The target, a DUF2922 domain-containing protein from Clostridium: MSNILSISFITSNGSKASLSIADVRENITKEEIENLMNLIIRKGYFETKNGSLIAINAAKIVKKEENKVI

The starting binder, a nanobody (VHH): EVQLLESGGGLVQPGGSLRLSCAASGFTFSDDVMSWVRQAPGKGPEWVSGIFPGGLGSYYARSVEGRFTISRDNSKNTLYLQMNSLRAEDTAVYYCAKNATPRLDSNDVSYDHRGQGTLVTVSS

Folding the sequences together gives this model.
């Protein structure tokens, strides 16, 4: 099934901001996730109403499985 | 020099589908975050979707999530946007971009405009 990577960051005014990334490789590692989040911070790919993303807060992988109802 | 050439737009009925393409050159396509941005007549640019390199995933504006799928083919230096279940509100000129900076709390976006775009018109 598809994997969704839910990541969150600390903004420059001290708030939190999050985004959900779809279609993540099944074999993505913790190191790759941390590297992606640091790249997002360094390159400034995103802005928020609470400022830029300046630090990692959290990351989790959400796996969606669907079973037929009996 | 960076060149981005969008194609695949056209006139389509509501509920229809189109696939947009963006041919890229002048940079190392496989290393970059790529985005689709759209602009309706009389409105500012709106970020649609982005794709991270290395299979690290994709991100979508809420207005298109579940209907649009961004993809890339690094062997062809080509970015794609599959658009399904099209609505009149999707009518816009669509641009690909390599340096888009969307706001997470809105669809506002800053980007480096390079191509002419491809017009998508959704009308009955």
């Amino acid at each position: 099934m598809s994997n969704i990577l839910s990541i969150s960051f600390i903004t420059s005014n001290g708030s939190k901001a999050s985004l959900s990334i779809a279609d993540v490789r099944e074999n993505i590692t913790k190191e790759e996730i941390e590297n992606l989040m640091n790249l997002i911070i360094r390159k400034g790919y995103f802005e928020t109403k609470n400022g830029s993303l300046i630090a990692i807060n959290a990351a989790k992988i959400v796996k969606k499985e669907e079973n037929k109802v009996i | 020099e960076v060149q981005l050439l969008e194609s695949g737009g056209g006139l389509v009925q509501p509920g229809g589908s189109l696939r947009l393409s963006c041919a890229a050159s002048g940079f190392t396509f496989s290393d970059d975050v790529m985005s689709w941005v759209r602009q309706a007549p009389g409105k500012g640019p709106e970020w649609v979707s982005g794709i991270f390199p290395g299979g690290l995933g994709s991100y979508y504006a809420r207005s298109v999530e579940g209907r649009f799928t961004i993809s890339r083919d690094n062997s062809k230096n080509t970015l794609y946007l599959q658009m399904n279940s099209l609505r009149a509100e999707d009518t816009a000129v669509y641009y690909c971009a390599k340096n888009a900076t969307p706001r997470l709390d809105s669809n506002d976006v800053s980007y480096d405009h390079r191509g002419q775009g491809t017009l998508v018109t959704v009308s009955s």

The site combines a hydrophobic patch with exposed backbone. The target's helical Leu36 and Ile40 join its strand residues Ile21 and Phe46 around Phe52, in the binder's CDR2 loop. That loop also hydrogen-bonds to target Ala22 and Arg25, while CDR3 lies along the target from Phe46 to Lys49.

Residues are numbered sequentially along each chain, with no antibody numbering scheme. Nothing here has been assayed: all structures and effects on binding are a model's predictions. Each variant makes one edit to the template, meaning the best binder so far.

## Valine at 52

Is the variant with valine in place of Phe52 a weaker or stronger partner for the target?

Weaker, by prediction. The phenylalanine ring touches target Ile21, Leu36, Ile40 and Phe46, whereas valine reaches only Leu36. Binder Pro53 and Leu56 pick up target Leu39 and Glu32 respectively, but binder Gly54 and Gly55 lose their hydrogen bonds to target Arg25. The loop seems to shift around an underfilled patch.

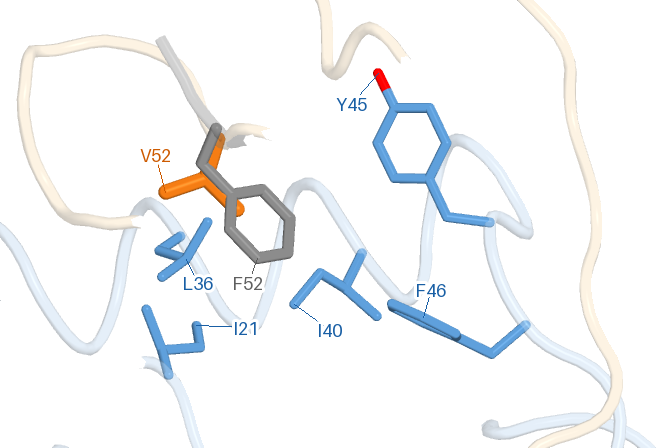
Valine (new, orange) in place of Phe52 (old, gray), with target Ile21, Leu36, Ile40 and Phe46 in blue. Each close-up shows one of several predicted models, with close polar atoms joined by dashes; a bond that most other predictions lack is treated as absent in the text.

## Methionine at 102

Would the binder bind better or worse with methionine in place of Pro102?

Better, the model predicts. Both CDR3 residues rest against target Phe46 and pair with the backbone of target Glu47. Methionine adds a backbone hydrogen bond to target Tyr45, plausibly through the amide hydrogen that proline lacks. Binder Thr101 trades its contacts with target Phe46 and Glu47 for a hydrogen bond to the target's Gly44 backbone, and binder Tyr59 leaves target Leu19. Met102 joins the template.

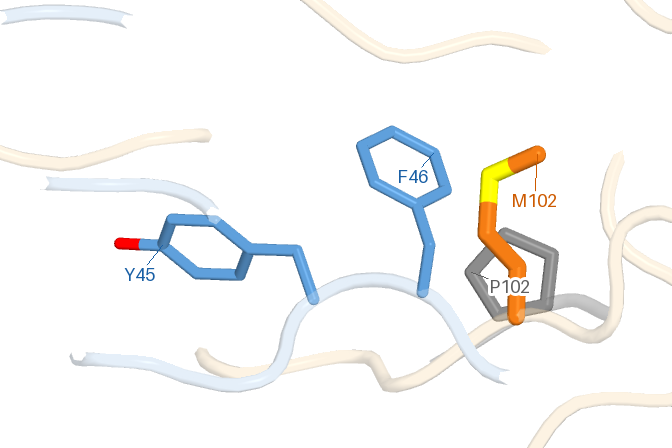
Methionine in place of Pro102, beside target Tyr45 and Phe46.

## Aspartate at 102

Will aspartate in place of Met102 let the binder engage the target more strongly?

No, less strongly, as modelled. The backbone bonds and the contact with target Phe46 survive, and binder Thr101 even regains that ring. The cost may come from putting a charged, water-loving group against an aromatic surface.

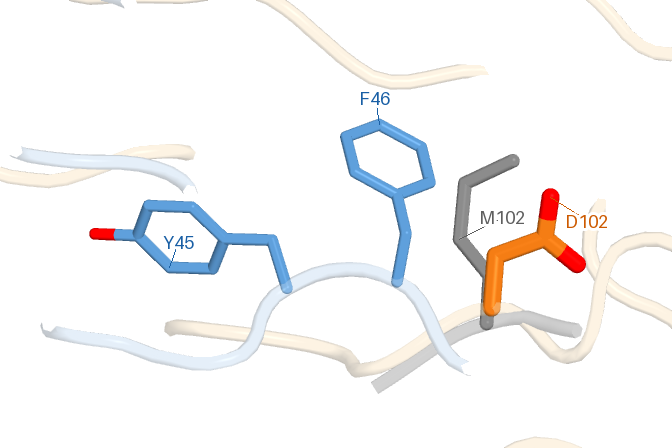
Aspartate in place of Met102, beside target Tyr45 and Phe46.

## Lysine at 55

How would you characterise the impact of lysine in place of Gly55 on the bound state?

Its predicted stability is about the same. This CDR2 position keeps its backbone bond to target Arg25, the new side chain lies against that arginine, and binder Arg103 gains contact with target Glu47. Repulsion between lysine and arginine may offset the added packing. The template keeps glycine.

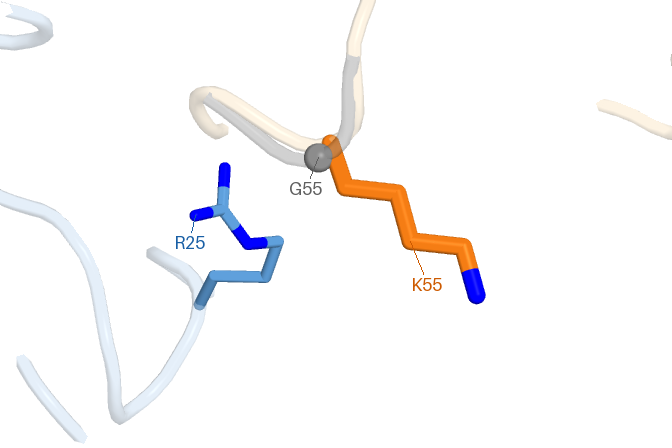
Lysine in place of Gly55, with target Arg25.

## Proline at 33

Is the variant with proline in place of Val33 expected to keep, gain or lose binding?

It is expected to gain. Both residues sit against target Tyr45 from CDR1, and with proline present, binder Tyr59 recovers its contact with target Leu19. Proline's ring restricts the backbone and may steady a shape that suits the site. Pro33 is carried forward alongside Met102.

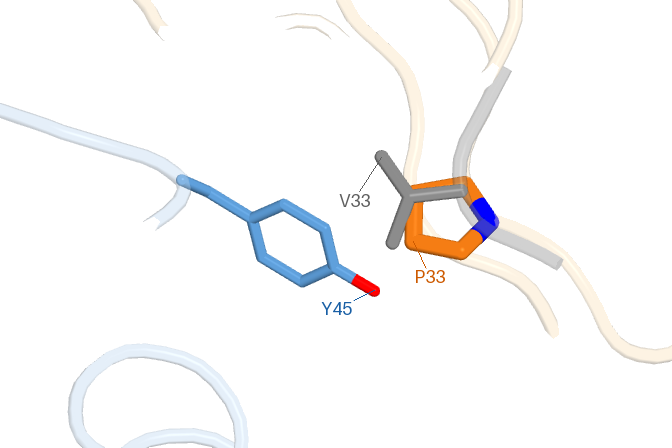
Proline in place of Val33, with target Tyr45.

## Leucine at 52

In what direction, if any, would leucine in place of Phe52 move binding?

Sharply downward, the model predicts. Leucine holds on to target Ile21 and Leu36 but misses Ile40 and Phe46. Being hydrophobic is apparently not enough, and spanning this patch seems to take a broad, flat ring.

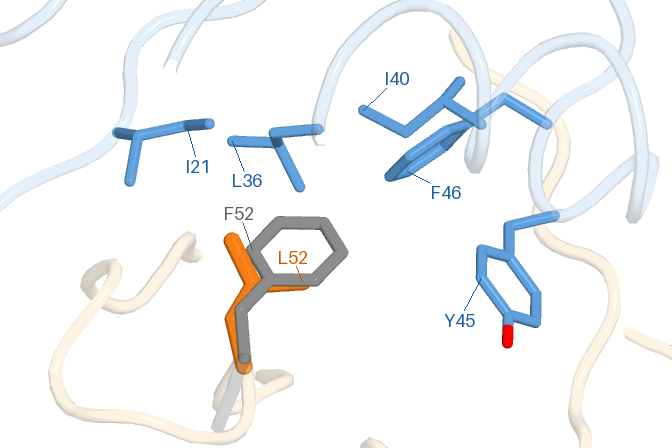
Leucine in place of Phe52, among target Ile21, Leu36, Ile40 and Phe46.

## Leucine at 102

Does leucine in place of Met102 make the binder a weaker or stronger partner?

Weaker, as computed. The backbone bonds to target Tyr45 and Glu47 remain, as does the packing against target Phe46, so the contacts do not explain the drop. Methionine's flexible, unbranched chain may simply fit the ring better.

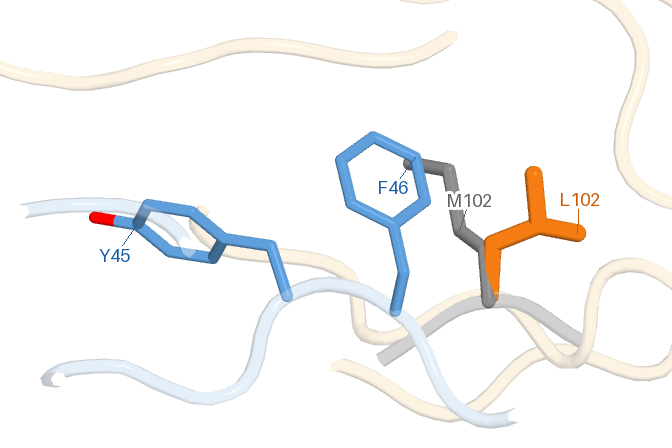
Leucine in place of Met102, beside target Tyr45 and Phe46.

## Alanine at 57

Would binding be better or worse with alanine in place of Gly57?

Far worse, by prediction. This CDR2 glycine only grazes the target from Ile21 to Val24, yet with alanine the model cannot place the binder reliably. There may be no room for even a methyl group, or the loop may need a backbone shape that favors glycine.

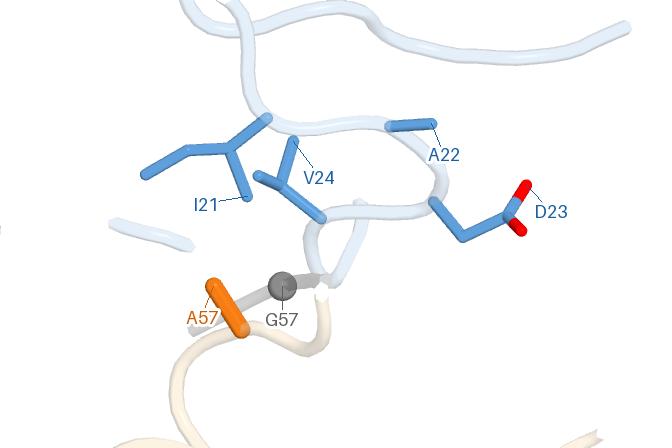
Alanine in place of Gly57, with target Ile21, Ala22, Asp23 and Val24.

## Leucine at 105

Will leucine in place of Asp105 give the binder a stronger hold?

No, a much weaker hold is predicted. In the template, this CDR3 aspartate touches target Thr48 and Lys49 and hydrogen-bonds to the lysine's backbone. Leucine retains only the packing against that lysine. Its side chain offers neither a hydrogen bond nor a complementary charge, which probably accounts for the loss.

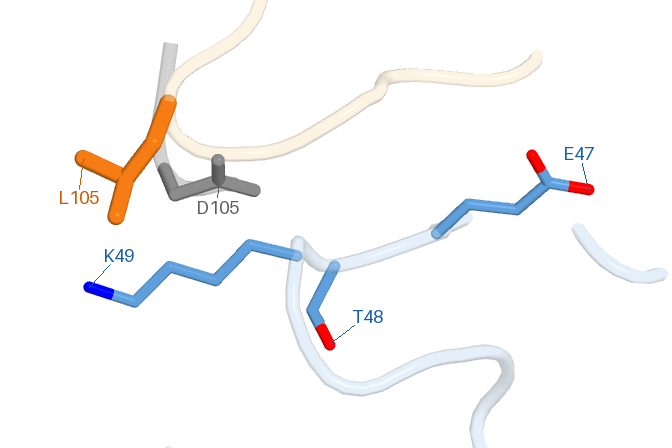
Leucine in place of Asp105, near target Glu47, Thr48 and Lys49.

## Tyrosine at 52

What does tyrosine in place of Phe52 do to the bound state?

The modelled bound state is greatly destabilised. No dependable arrangement emerges, so the new contacts are unknown. Tyrosine adds only a hydroxyl, but among the target's nonpolar Ile21, Leu36, Ile40 and Phe46, that group may find neither space nor a hydrogen-bond partner.

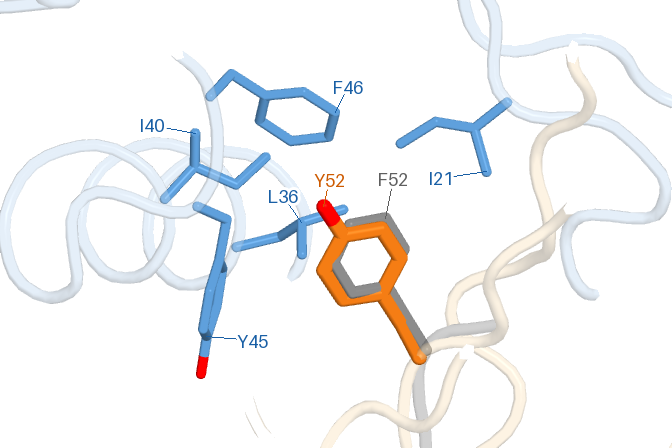
Tyrosine in place of Phe52, with target Ile21, Leu36, Ile40 and Phe46.

## Tyrosine at 55

Should the variant with tyrosine in place of Gly55 keep, gain or lose binding?

It is predicted to lose binding. Tyrosine only brushes target Arg25, and binder positions 54 and 55 both give up their backbone bonds to it. Binder Leu56 also leaves target Ile28. New contacts from binder Phe52 and Tyr60, to target Tyr45 and Ala22 respectively, apparently do not compensate. Since lysine is tolerated here, the bulky ring is the likely difficulty.

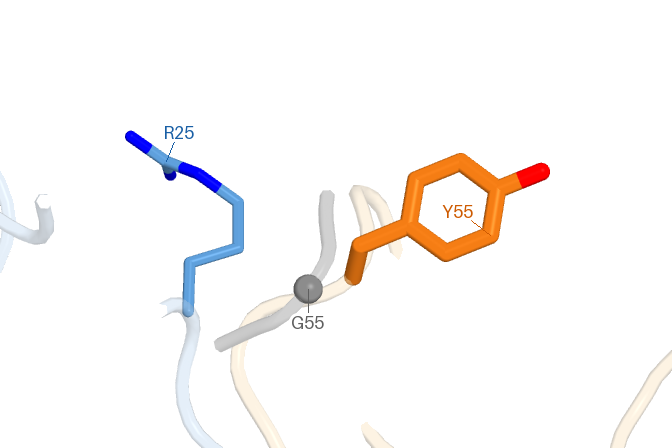
Tyrosine in place of Gly55, with target Arg25.

## Arginine at 57

Which way, if at all, would arginine in place of Gly57 shift binding?

Steeply downward, as computed. Glycine's light contact with the target from Ile21 to Val24 gives way to a complex of uncertain geometry. A position that rejects alanine is unlikely to accommodate a long, charged chain, even with the target's acidic Asp23 nearby.

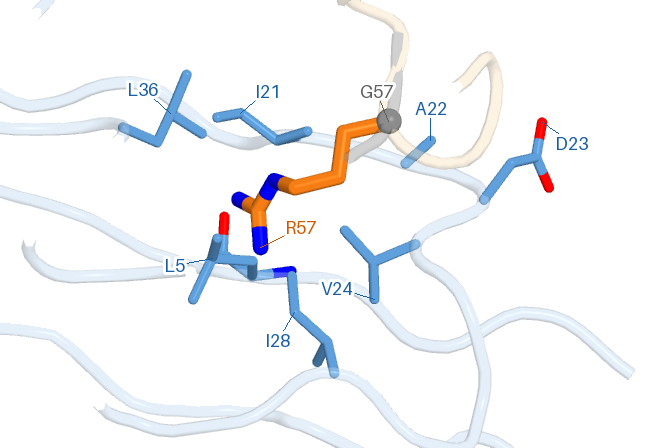
Arginine in place of Gly57, laid onto the template's pose, with target Leu5, Ile21 to Val24, Ile28 and Leu36.

## Proline at 103

Is the variant with proline in place of Arg103 a weaker or stronger partner?

Far weaker, the model predicts. This CDR3 arginine only skims target Glu47, Thr48 and Lys49. Proline skims just the first, and binder Tyr59 loses target Leu19. These small changes hardly explain so large a drop. Proline may strain the backbone between binder Met102 and Leu104, both of which hydrogen-bond to the target.

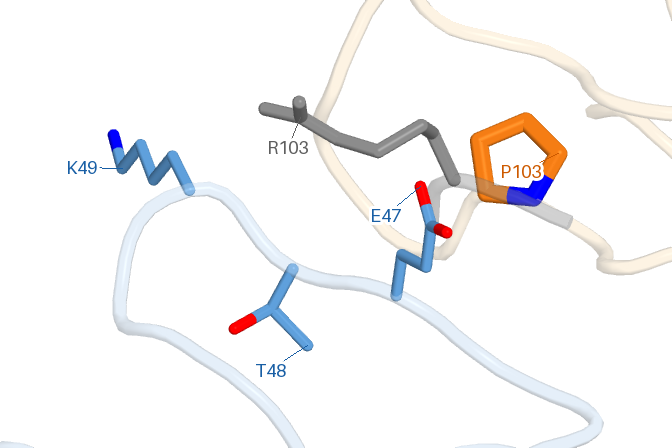
Proline in place of Arg103, near target Glu47, Thr48 and Lys49.

## Lysine at 105

Would the binder bind better or worse with lysine in place of Asp105?

Much worse, as modelled. The hydrogen bond to target Lys49 goes, and the new side chain finds no lasting contact, perhaps because the two lysines repel. Elsewhere, binder Tyr59 moves from target Leu19 to Ile21, and binder Thr101 meets target Glu47. Uncharged leucine also fares badly here, so losing aspartate may matter more than any repulsion.

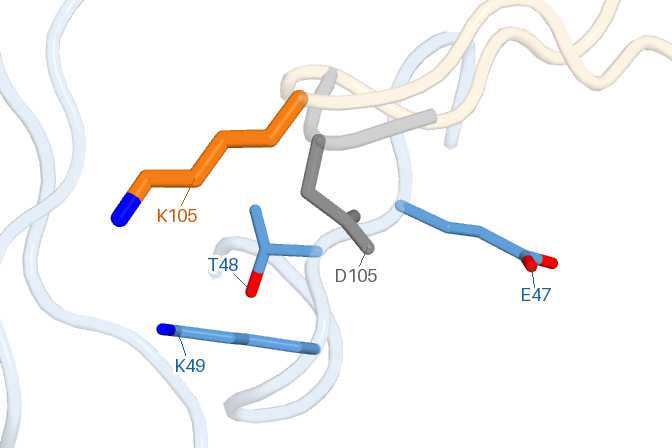
Lysine in place of Asp105, near target Glu47, Thr48 and Lys49.

## Serine at 103

Will serine in place of Arg103 let the binder engage more strongly?

No, about as strongly, by prediction. Serine keeps a faint contact with target Glu47 and drops the equally faint ones with target Thr48 and Lys49. Arginine's length and charge thus seem dispensable, which supports a backbone explanation for proline's effect. The template retains Arg103.

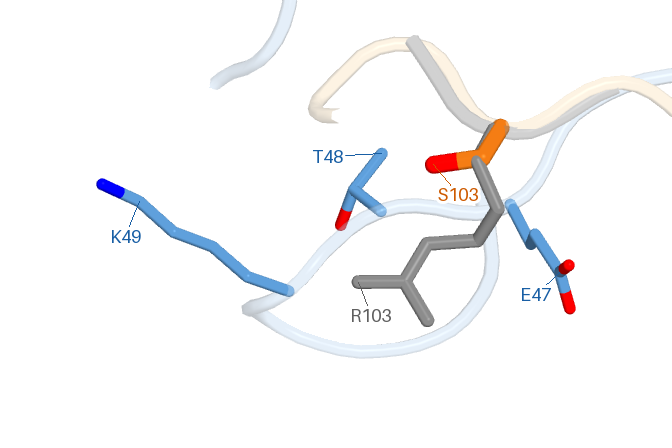
Serine in place of Arg103, near target Glu47, Thr48 and Lys49.

## Glutamine at 54

How does glutamine in place of Gly54 affect the bound state?

Its computed stability is essentially unaltered. The hydrogen bond to target Arg25 comes from the CDR2 backbone and survives the edit. The new side chain adds no contact and probably faces solvent. Gly54 stays in the template.

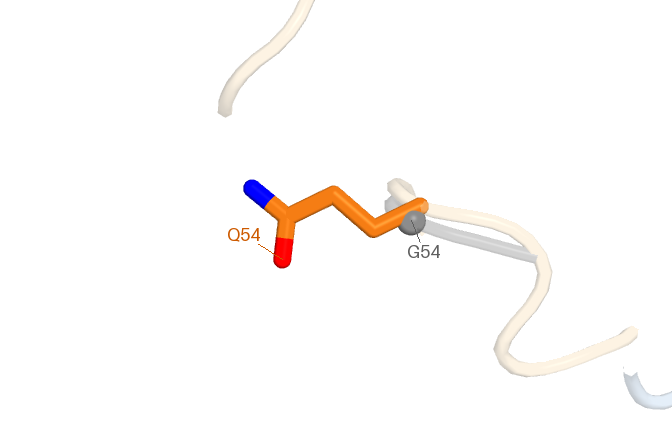
Glutamine in place of Gly54, with no target residue close enough to draw.

## Alanine at 52

Is binding likely to be kept, gained or lost with alanine in place of Phe52?

A large loss is expected. The model finds no convincing placement for the binder. A lone methyl group presumably leaves empty most of the space that the ring fills between target Ile21, Leu36, Ile40 and Phe46.

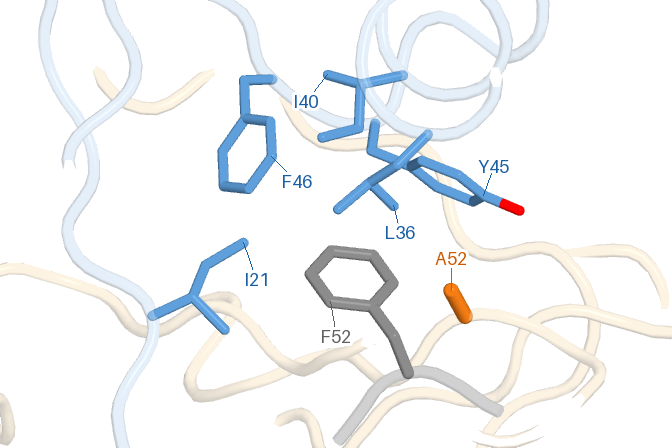
Alanine in place of Phe52, with target Ile21, Leu36, Ile40 and Phe46.

## Methionine at 57

In what direction, if any, would methionine in place of Gly57 move binding?

Far downward, by prediction. Glycine lies lightly along the target from Ile21 to Val24, but with methionine the complex cannot be modelled with confidence. Small, charged and flexible nonpolar side chains all give this result, suggesting that having a side chain at all is the obstacle.

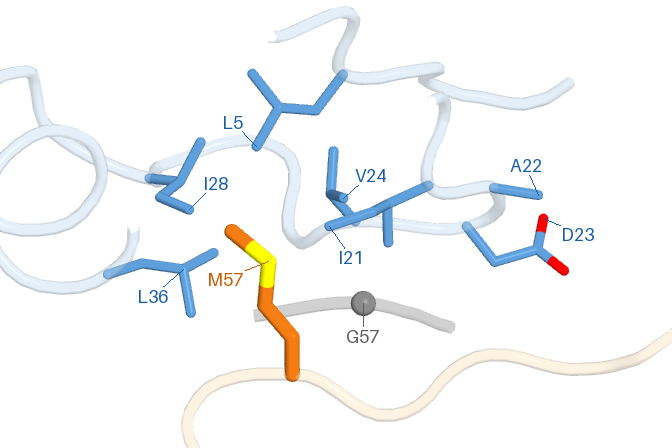
Methionine in place of Gly57, with target Leu5, Ile21 to Val24, Ile28 and Leu36.

## Valine at 104

Does valine in place of Leu104 make a weaker or stronger partner for the target?

A weaker one, the model predicts. Valine keeps this CDR3 position's backbone bond to target Glu47 and its contacts with target Phe46 and Thr48, and adds target Leu19. Around it, binder Phe52 trades target Ile21 for Tyr45, binder Tyr59 trades target Leu19 for Ile21, and binder Met102 settles against target Tyr45. The shorter side chain may draw the hydrophobic cluster into a poorer fit.

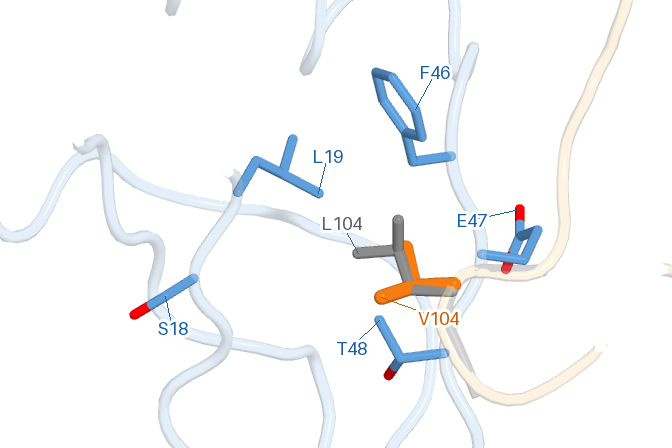
Valine in place of Leu104, with target Leu19, Phe46, Glu47 and Thr48.

## The resulting design

The best design has proline in place of Val33 and methionine in place of Pro102. It is predicted to be far better than the starting binder, although confidence in its modelled interface is only moderate.

Its sequence: EVQLLESGGGLVQPGGSLRLSCAASGFTFSDDPMSWVRQAPGKGPEWVSGIFPGGLGSYYARSVEGRFTISRDNSKNTLYLQMNSLRAEDTAVYYCAKNATMRLDSNDVSYDHRGQGTLVTVSS

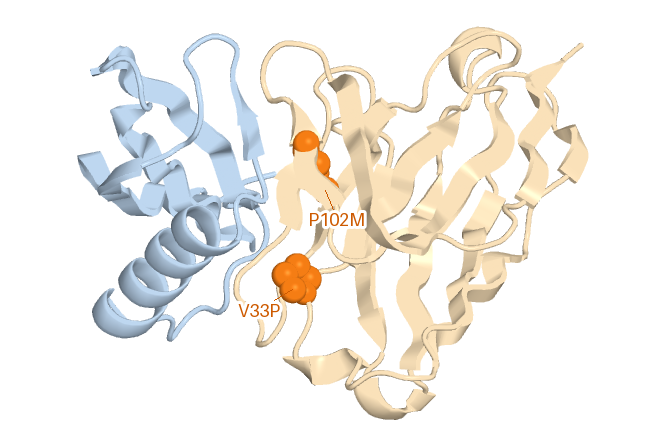
The whole final complex, with the target pale blue, the binder pale orange and the edited Pro33 and Met102 side chains as orange spheres.

## What does this target want from a binder?

In CDR2, the predictions favor phenylalanine at 52 to fill the patch formed by target Ile21, Leu36, Ile40 and Phe46, and glycine at 57. They also favor intact backbone bonds to target Arg25. In CDR1, they prefer proline to valine at 33, against target Tyr45.

In CDR3, they favor a backbone that pairs with target Tyr45 and Glu47, with methionine at 102 and leucine at 104 against target Phe46, and aspartate at 105 to hydrogen-bond to target Lys49.

Glutamine at binder position 54, lysine at 55 and serine at 103 are each tolerated without predicted gain. The predictions argue against smaller or hydroxyl-bearing residues at 52, tyrosine at 55, side chains at 57, aspartate or leucine at 102, proline at 102 or 103, valine at 104, and a nonpolar or positive residue at 105.